User: The target is charged multivesicular body protein 2a from Mesangiospermae.

Target sequence: MSFIFGKRKTPAELLRENKRMLDKSIREIERERQGLQAQEKKLIVEIKKTAKQGQMAAVKVMAKDLIRTRHQITKFYALKSQLQGVSLRIQVT

Starting minibinder: SSEERDRAVAKAVGALFQQFRGKNPKAYAKAGEALEDDPEFRALMESGNAKELLKAGRMMAKELKENYGVDVDEFEALLDLLSELLD

A model of the two together, with the target as the first chain:
């Protein structure tokens, strides 16, 4: 049979779909975190370069951006950890 | 990128809606019926916008907590974390 006539999803099928959606979202969150970490590394390089050039007003602005980027990275880790906990509990409940 | 971040947050909100609805389906159905005729709630749910979906999630959590006695602390905490990613 190439398709299922009139069937509604069972509770187990719904749980598996919800877990797949959540796990996909977790992977997308991790991808964004990895992008932010790459941005952090580039910003550190540029701060060092700009400081060697004596452009200390620009360095101060870049340092604020770095702090903000690091806070975002921390928030992504916290969110990922919480979502992974939810995903693991789906099978128990 | 900012757009990819917002899409990831919006998808996470949607996934959380589905997960927490599955844990309390009868209560979510009743809360959904109460919010179904609210044009603000409908517009927020249809938007696909991360900030607007978060607002819809908070409206649902408020309804569940106040009128159906559902413990929404974990759901709200996750919505708060998602909101912090958007600034």

Advisor: All structures and effects on binding here are computed estimates, and none has been tested by experiment.

User: What is your verdict on the binder mutation Ala12Leu: a help, a hindrance, or neither?

Advisor: A predicted hindrance. Ala12, in helix 1, only grazes the target's Ser25, and with leucine no reliable binding arrangement emerges. There may be too little room for a larger side chain. The starting design remains the template.

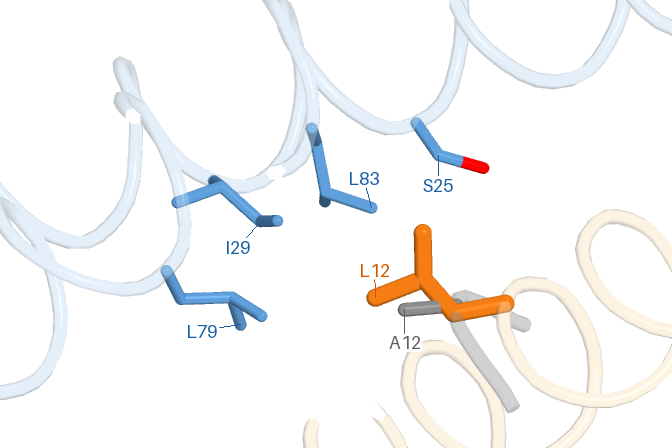
Ala12Leu near target Ser25, Ile29, Leu79 and Leu83, with the old side chain gray, the new one orange and target residues blue. These views use one predicted model apiece and draw its polar contacts as dashes; the description keeps to bonds found in a majority of the models.

User: Claim: Leu82Ile makes a better binder than the template. Agree or disagree?

Advisor: Agree, it is predicted to bind better. Both side chains rest against target Leu79 from helix 5, and binder Arg5 gains contact with target Glu32. Isoleucine keeps the hydrophobic character, and its different branching may fit more snugly. This candidate becomes the template.

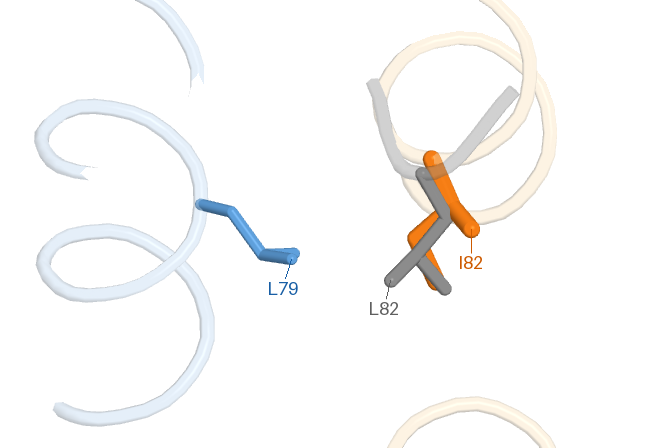
Leu82Ile beside target Leu79.

User: Can Glu4Ile out-bind the template?

Advisor: No, it falls short in the predictions. In helix 1, Glu4 sits near the like-charged target Glu32, while isoleucine meets target Ile29 instead. That sounds favorable, but the binder shifts. Despite new contacts, including a salt bridge from its Arg7 to target Glu28, its Arg5 leaves target Glu32 and Phe76, and its Ala8 leaves Glu28. The rearrangement may cost more than it gains.

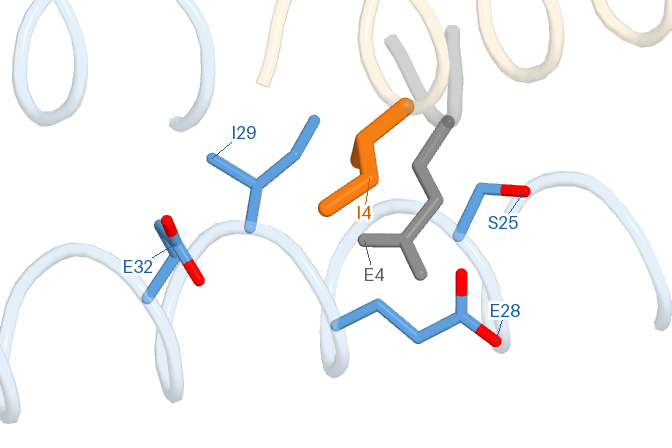
Glu4Ile with target Ser25, Glu28, Ile29 and Glu32, the old binder laid onto the new pose.

User: How does Glu84Ile stack up against the template?

Advisor: Far behind it, as modeled. Glu84 in helix 5 lies against target Lys75, and the isoleucine candidate has no dependable placement. Either the lost charge or the bulky branching next to the backbone could be responsible.

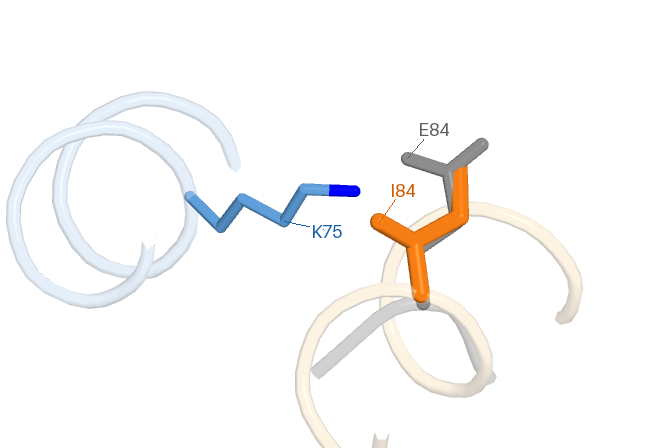
Glu84Ile near target Lys75, the variant laid onto the earlier design's pose.

User: Is Glu4Asp + Glu74Arg + Glu84Arg a help, a hindrance, or neither?

Advisor: A large predicted hindrance, with no convincing complex. Aspartate keeps the negative charge near target Glu32. In helix 5, Glu74 had a salt bridge to target Arg89 and Glu84 touched target Lys75, so both arginines would face positive charges. Repulsion is plausible, though no single mutation can be blamed.

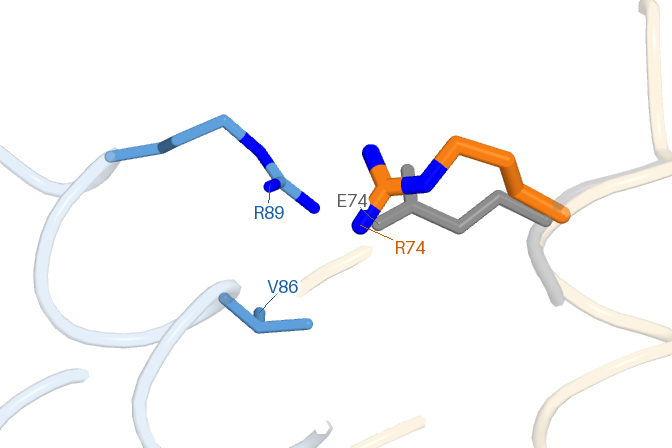
Glu74Arg with target Val86 and Arg89, the variant laid onto the earlier design's pose.

User: Claim: Ala15Gly + Phe41Leu + Leu53Gln improves on the template. Agree or disagree?

Advisor: Disagree; predicted binding is far worse, and the placement becomes uncertain. Glycine removes the methyl group that nestles against target Met21 and Leu22, and may loosen helix 1. Binder Phe41 and Leu53, in helices 3 and 4, make no lasting target contact, so changing them might instead disturb the fold.

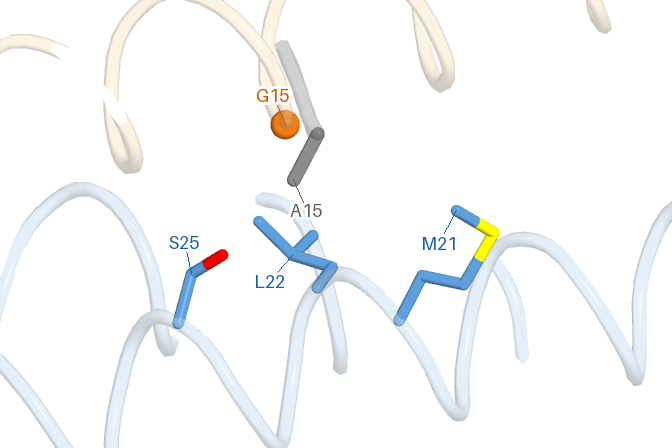
Ala15Gly near target Met21, Leu22 and Ser25.

User: Can Leu85Met out-bind the template?

Advisor: No, it is expected to bind less well. Leu85 in helix 5 fits against target Lys75, Phe76 and Leu79, whereas methionine yields no trustworthy arrangement. A longer, more flexible chain may suit this patch less than a compact, branched one.

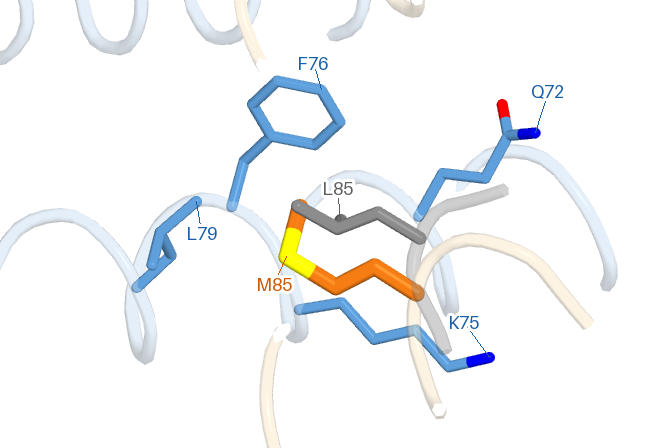
Leu85Met among target Gln72, Lys75, Phe76 and Leu79.

User: How does Glu4Gln + Leu85Val compare with the template?

Advisor: Ahead of it, by prediction. Glutamine removes the negative charge beside target Glu32, which now forms a backbone hydrogen bond with binder Ser1. Valine keeps leucine's partners and adds a backbone hydrogen bond with target Gln72, although binder Gln19 loses target Val86. Less repulsion and a closer fit could each contribute. Both mutations enter the template.

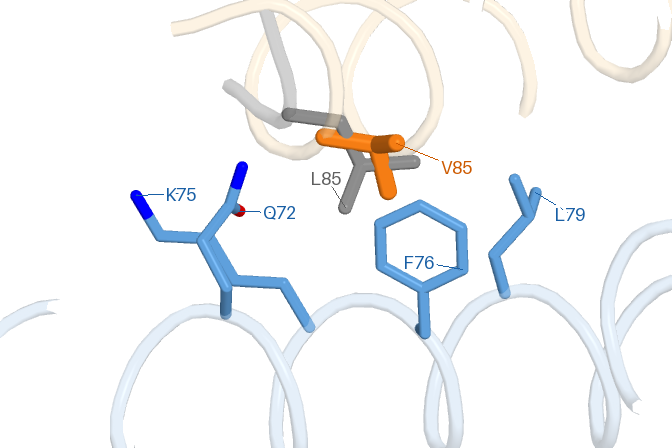
Leu85Val among target Gln72, Lys75, Phe76 and Leu79.

User: Your verdict on Gln18Gly + Arg21Tyr + Gly22Leu, all in helix 1?

Advisor: A predicted help. Gly18 gives up glutamine's backbone hydrogen bond with target Asn18 and only brushes that residue and Phe5. But binder positions 21 and 22, previously without stable contacts, now engage: tyrosine with target Met1 and Phe5, leucine with target Leu14 and Leu15. Binder Glu36 also reaches target Phe3, and Lys11 settles against target Lys24. The broader hydrophobic contact probably helps, and all three mutations carry forward.

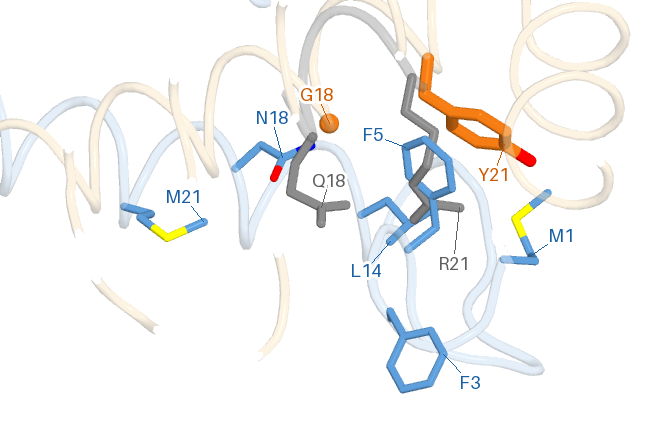
Gln18Gly and Arg21Tyr with target Met1, Phe3, Phe5, Leu14, Asn18 and Met21.

User: Claim: Arg7Asp + Leu16Tyr binds better than the template. Agree or disagree?

Advisor: Disagree; it is predicted to be much worse, with no reliable docking. In helix 1, Arg7 skims target Glu28 and Leu16 rests on target Leu83. Aspartate could repel the former, and tyrosine could crowd the latter.

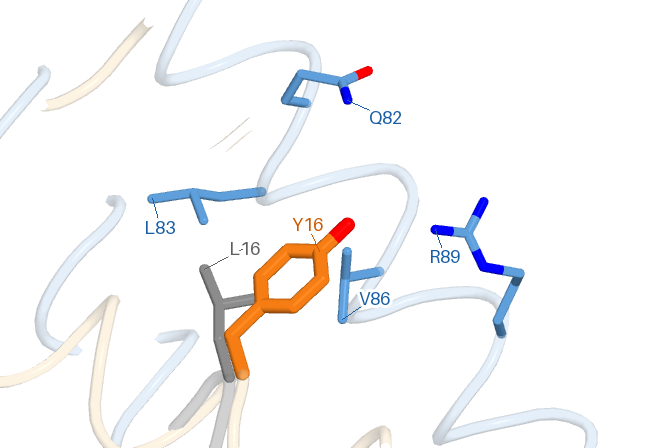
Leu16Tyr near target Gln82, Leu83, Val86 and Arg89.

User: Can Leu22Glu + Leu78Phe beat the template?

Advisor: No, it falls far short in the modeling. Glu22 keeps target Leu15 but loses Leu14, placing a charge on a greasy patch. In helix 5, Phe78 extends leucine's contact with target Gln82 to Leu83 and Val86. Yet binder Tyr21 loses target Phe5, and binder Glu36 loses Phe3. Either mutation could be the cause.

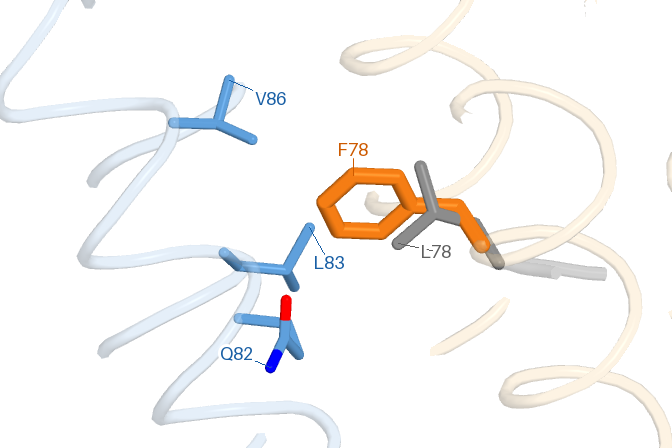
Leu78Phe with target Gln82, Leu83 and Val86.

User: How does Gln4Trp + Arg7Ala + Leu78Trp stack up?

Advisor: Far behind the template in predicted binding. Trp4 trades a glancing contact with target Glu32 for Phe76, Ala7 no longer reaches target Glu28, and Trp78 spreads from target Gln82 onto Leu83 and Val86. Meanwhile, binder Glu74 loses its salt bridge to target Arg89, and Ser1 its hydrogen bond with target Glu32. The large rings may gain contact at the expense of these polar links.

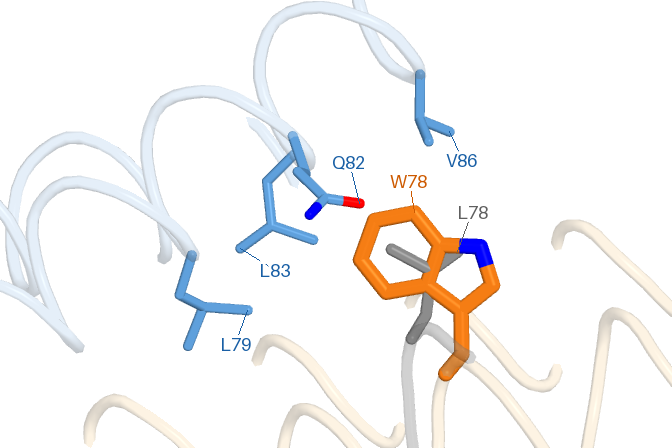
Leu78Trp with target Leu79, Gln82, Leu83 and Val86.

User: Would Ala8Gln + Glu36Arg + Leu78Phe help, hinder, or do neither?

Advisor: Hinder greatly, the predictions suggest, leaving no credible placement. Ala8 in helix 1 sits against target Glu28 and has a backbone hydrogen bond with Ser25, so glutamine may be too large. Arginine replaces Glu36 in helix 2, which hydrogen-bonds to the backbone of target Met1 and touches Phe3. Phe78 adds bulk by target Gln82. Their effects cannot be separated.

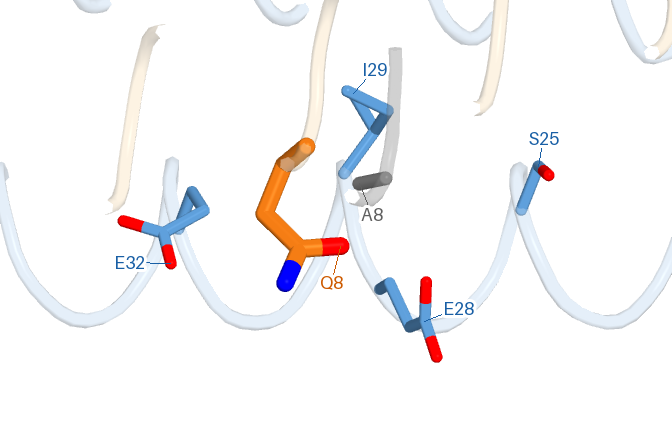
Ala8Gln near target Ser25, Glu28, Ile29 and Glu32.

User: Claim: Ala15Leu + Gln19Trp + Leu78Met is a better binder. Agree or disagree?

Advisor: Disagree; it is computed to be far worse than the template, and no clear binding mode appears. In helix 1, Ala15 fits against target Met21 and Leu22, and Gln19 against target Val86 and Ile90. Enlarging both may push the helix away, while methionine changes the fit at target Gln82. Every replacement of binder Leu78 so far comes with other mutations, so its own role stays uncertain.

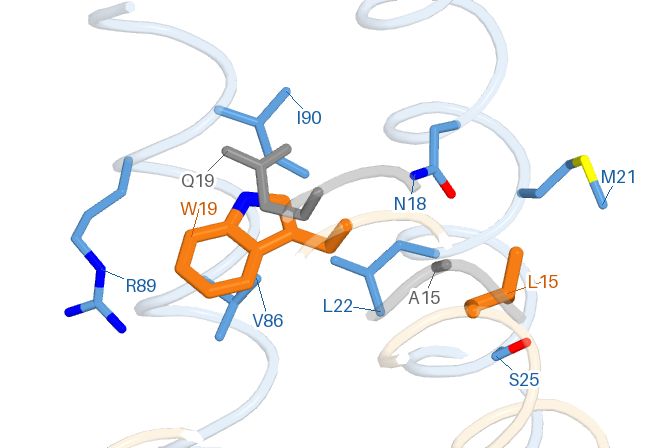
Ala15Leu and Gln19Trp with target Asn18, Met21, Leu22, Ser25, Val86, Arg89 and Ile90.

User: Can Tyr28Phe + Ala77Arg + Asp87Gln out-bind the template?

Advisor: Yes, it is predicted to. In helix 2, Tyr28 hardly reaches target Met1, whereas phenylalanine, lacking the hydroxyl, settles on the hydrophobic target Ile4. Position 77 in helix 5 stays without a firm contact, and the binder's terminal residue 87 still just skims target Gln72. Binder Tyr21 loses target Phe5, and Glu36 loses target Phe3. Phe28 offers the most visible explanation, but it is not isolated, and the other two mutations also shift the charge. All three join the template.

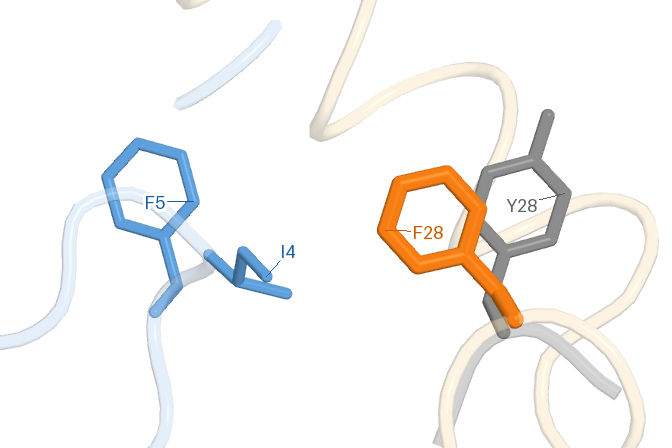
Tyr28Phe with target Ile4 and Phe5.

User: Where does Lys11Leu + Val13Ile + Leu53Tyr stand against the template?

Advisor: Roughly level in the predictions. In helix 1, leucine gives up Lys11's salt bridge to target Glu28, keeps target Lys24 and Ser25, and adds Met21. Binder positions 13 and 53 remain off the interface. Binder Tyr21 and Phe28 pick up target Phe5, and a backbone hydrogen bond appears from Gly18 to target Asn18 while Ala12 loses one with target Ser25. Gains and losses seem to cancel, and the template stays.

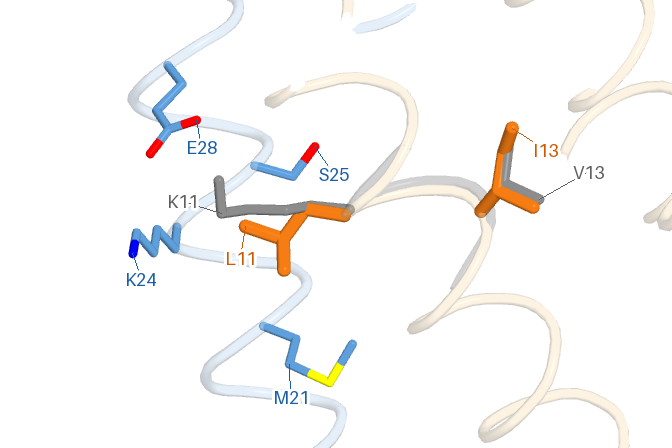
Lys11Leu and Val13Ile with target Met21, Lys24, Ser25 and Glu28.

User: Is Phe17Leu + Glu84Ala a help, a hindrance, or neither?

Advisor: Neither, really, as modeled. Phe17 in helix 1 has only a marginal contact with target Phe3 to lose, and Ala84 still touches target Lys75 as glutamate does. Neither mutation is kept.

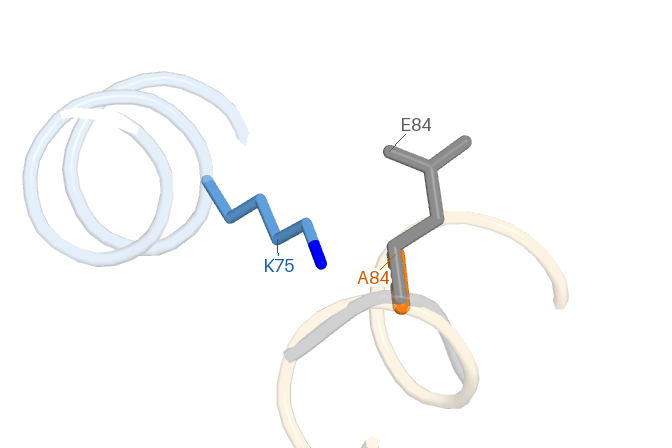
Glu84Ala beside target Lys75.

User: Claim: Ala29Ser binds better than the template. Agree or disagree?

Advisor: Disagree; predicted binding is about equal. Neither side chain at this helix 2 position holds a target contact, so the added hydroxyl appears to matter little. The template is unchanged.

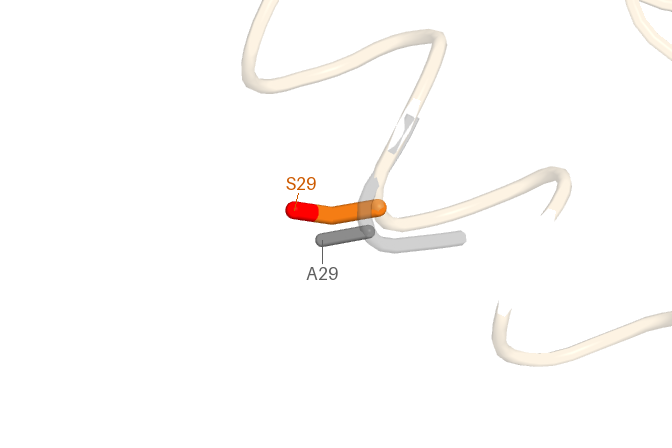
Ala29Ser, with no target residue close enough to be drawn.

User: Can Glu84Ala alone out-bind the template?

Advisor: No, the predictions give a tie, so it is not kept. Alanine preserves the contact with target Lys75 and adds a backbone hydrogen bond to it. The negative charge therefore looks dispensable, suggesting that isoleucine's earlier setback comes from its shape, although that was on an earlier template.

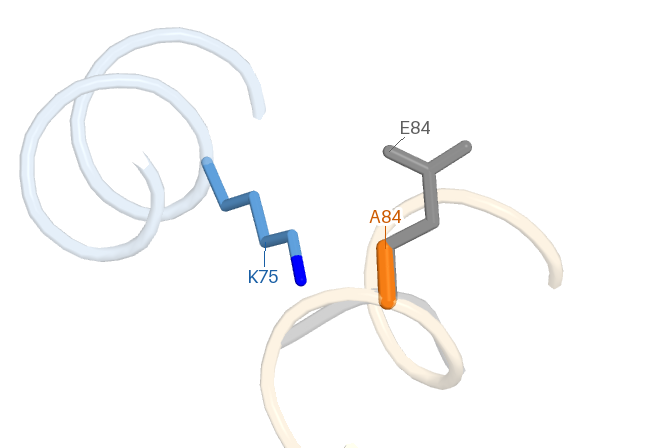
Glu84Ala alone, beside target Lys75.

User: Which design comes out best, and what does this target want from a binder?

Advisor: The best carries Glu4Gln + Gln18Gly + Arg21Tyr + Gly22Leu + Tyr28Phe + Ala77Arg + Leu82Ile + Leu85Val + Asp87Gln. It is predicted to bind far better than the starting design, with a confidently modeled interface.

Final sequence: SSEQRDRAVAKAVGALFGQFYLKNPKAFAKAGEALEDDPEFRALMESGNAKELLKAGRMMAKELKENYGVDVDEFERLLDLISEVLQ

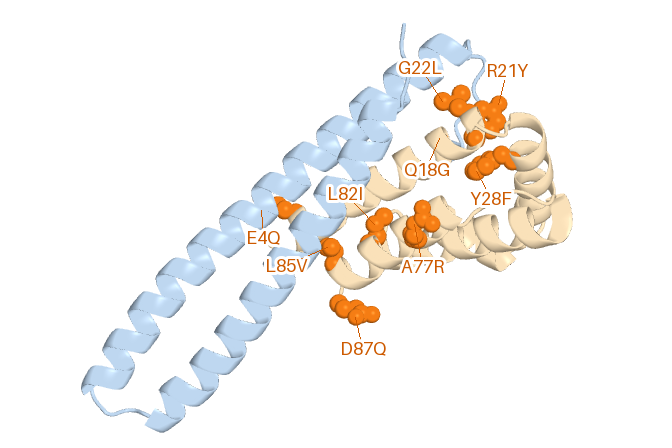
The whole final complex, with the target pale blue, the binder pale orange and side chains that differ from the start as orange spheres.

The predictions favor an interface carried by binder helices 1 and 5. Helix 1 suits small alanines at 8, 12 and 15, facing the target from Asn18 to Glu28, with Leu16 on target Leu83 and Gln19 on target Val86 and Ile90. Hydrophobic Leu22 covers target Leu14 and Leu15, and Phe28 in helix 2 reaches target Ile4. Helix 5 suits compact aliphatic side chains: Leu78, Leu81, Ile82 and Val85 line the target from Lys75 to Gln82.

The favored design keeps salt bridges from binder Glu74 to target Arg89 and from Lys11 to target Glu28, though the latter appears replaceable. It has a neutral, polar glutamine at position 4, near target Glu32, and position 84 accepts glutamate or alanine.

The predictions argue against enlarging the close-fitting alanines, and against isoleucine at 4 or 84 and methionine at 85. Less certainly, because the evidence comes from combined mutations, they disfavor glycine at 15, aromatic rings at 16, 19 or 78, a charge at 22, and positive charges facing target Lys75 and Arg89.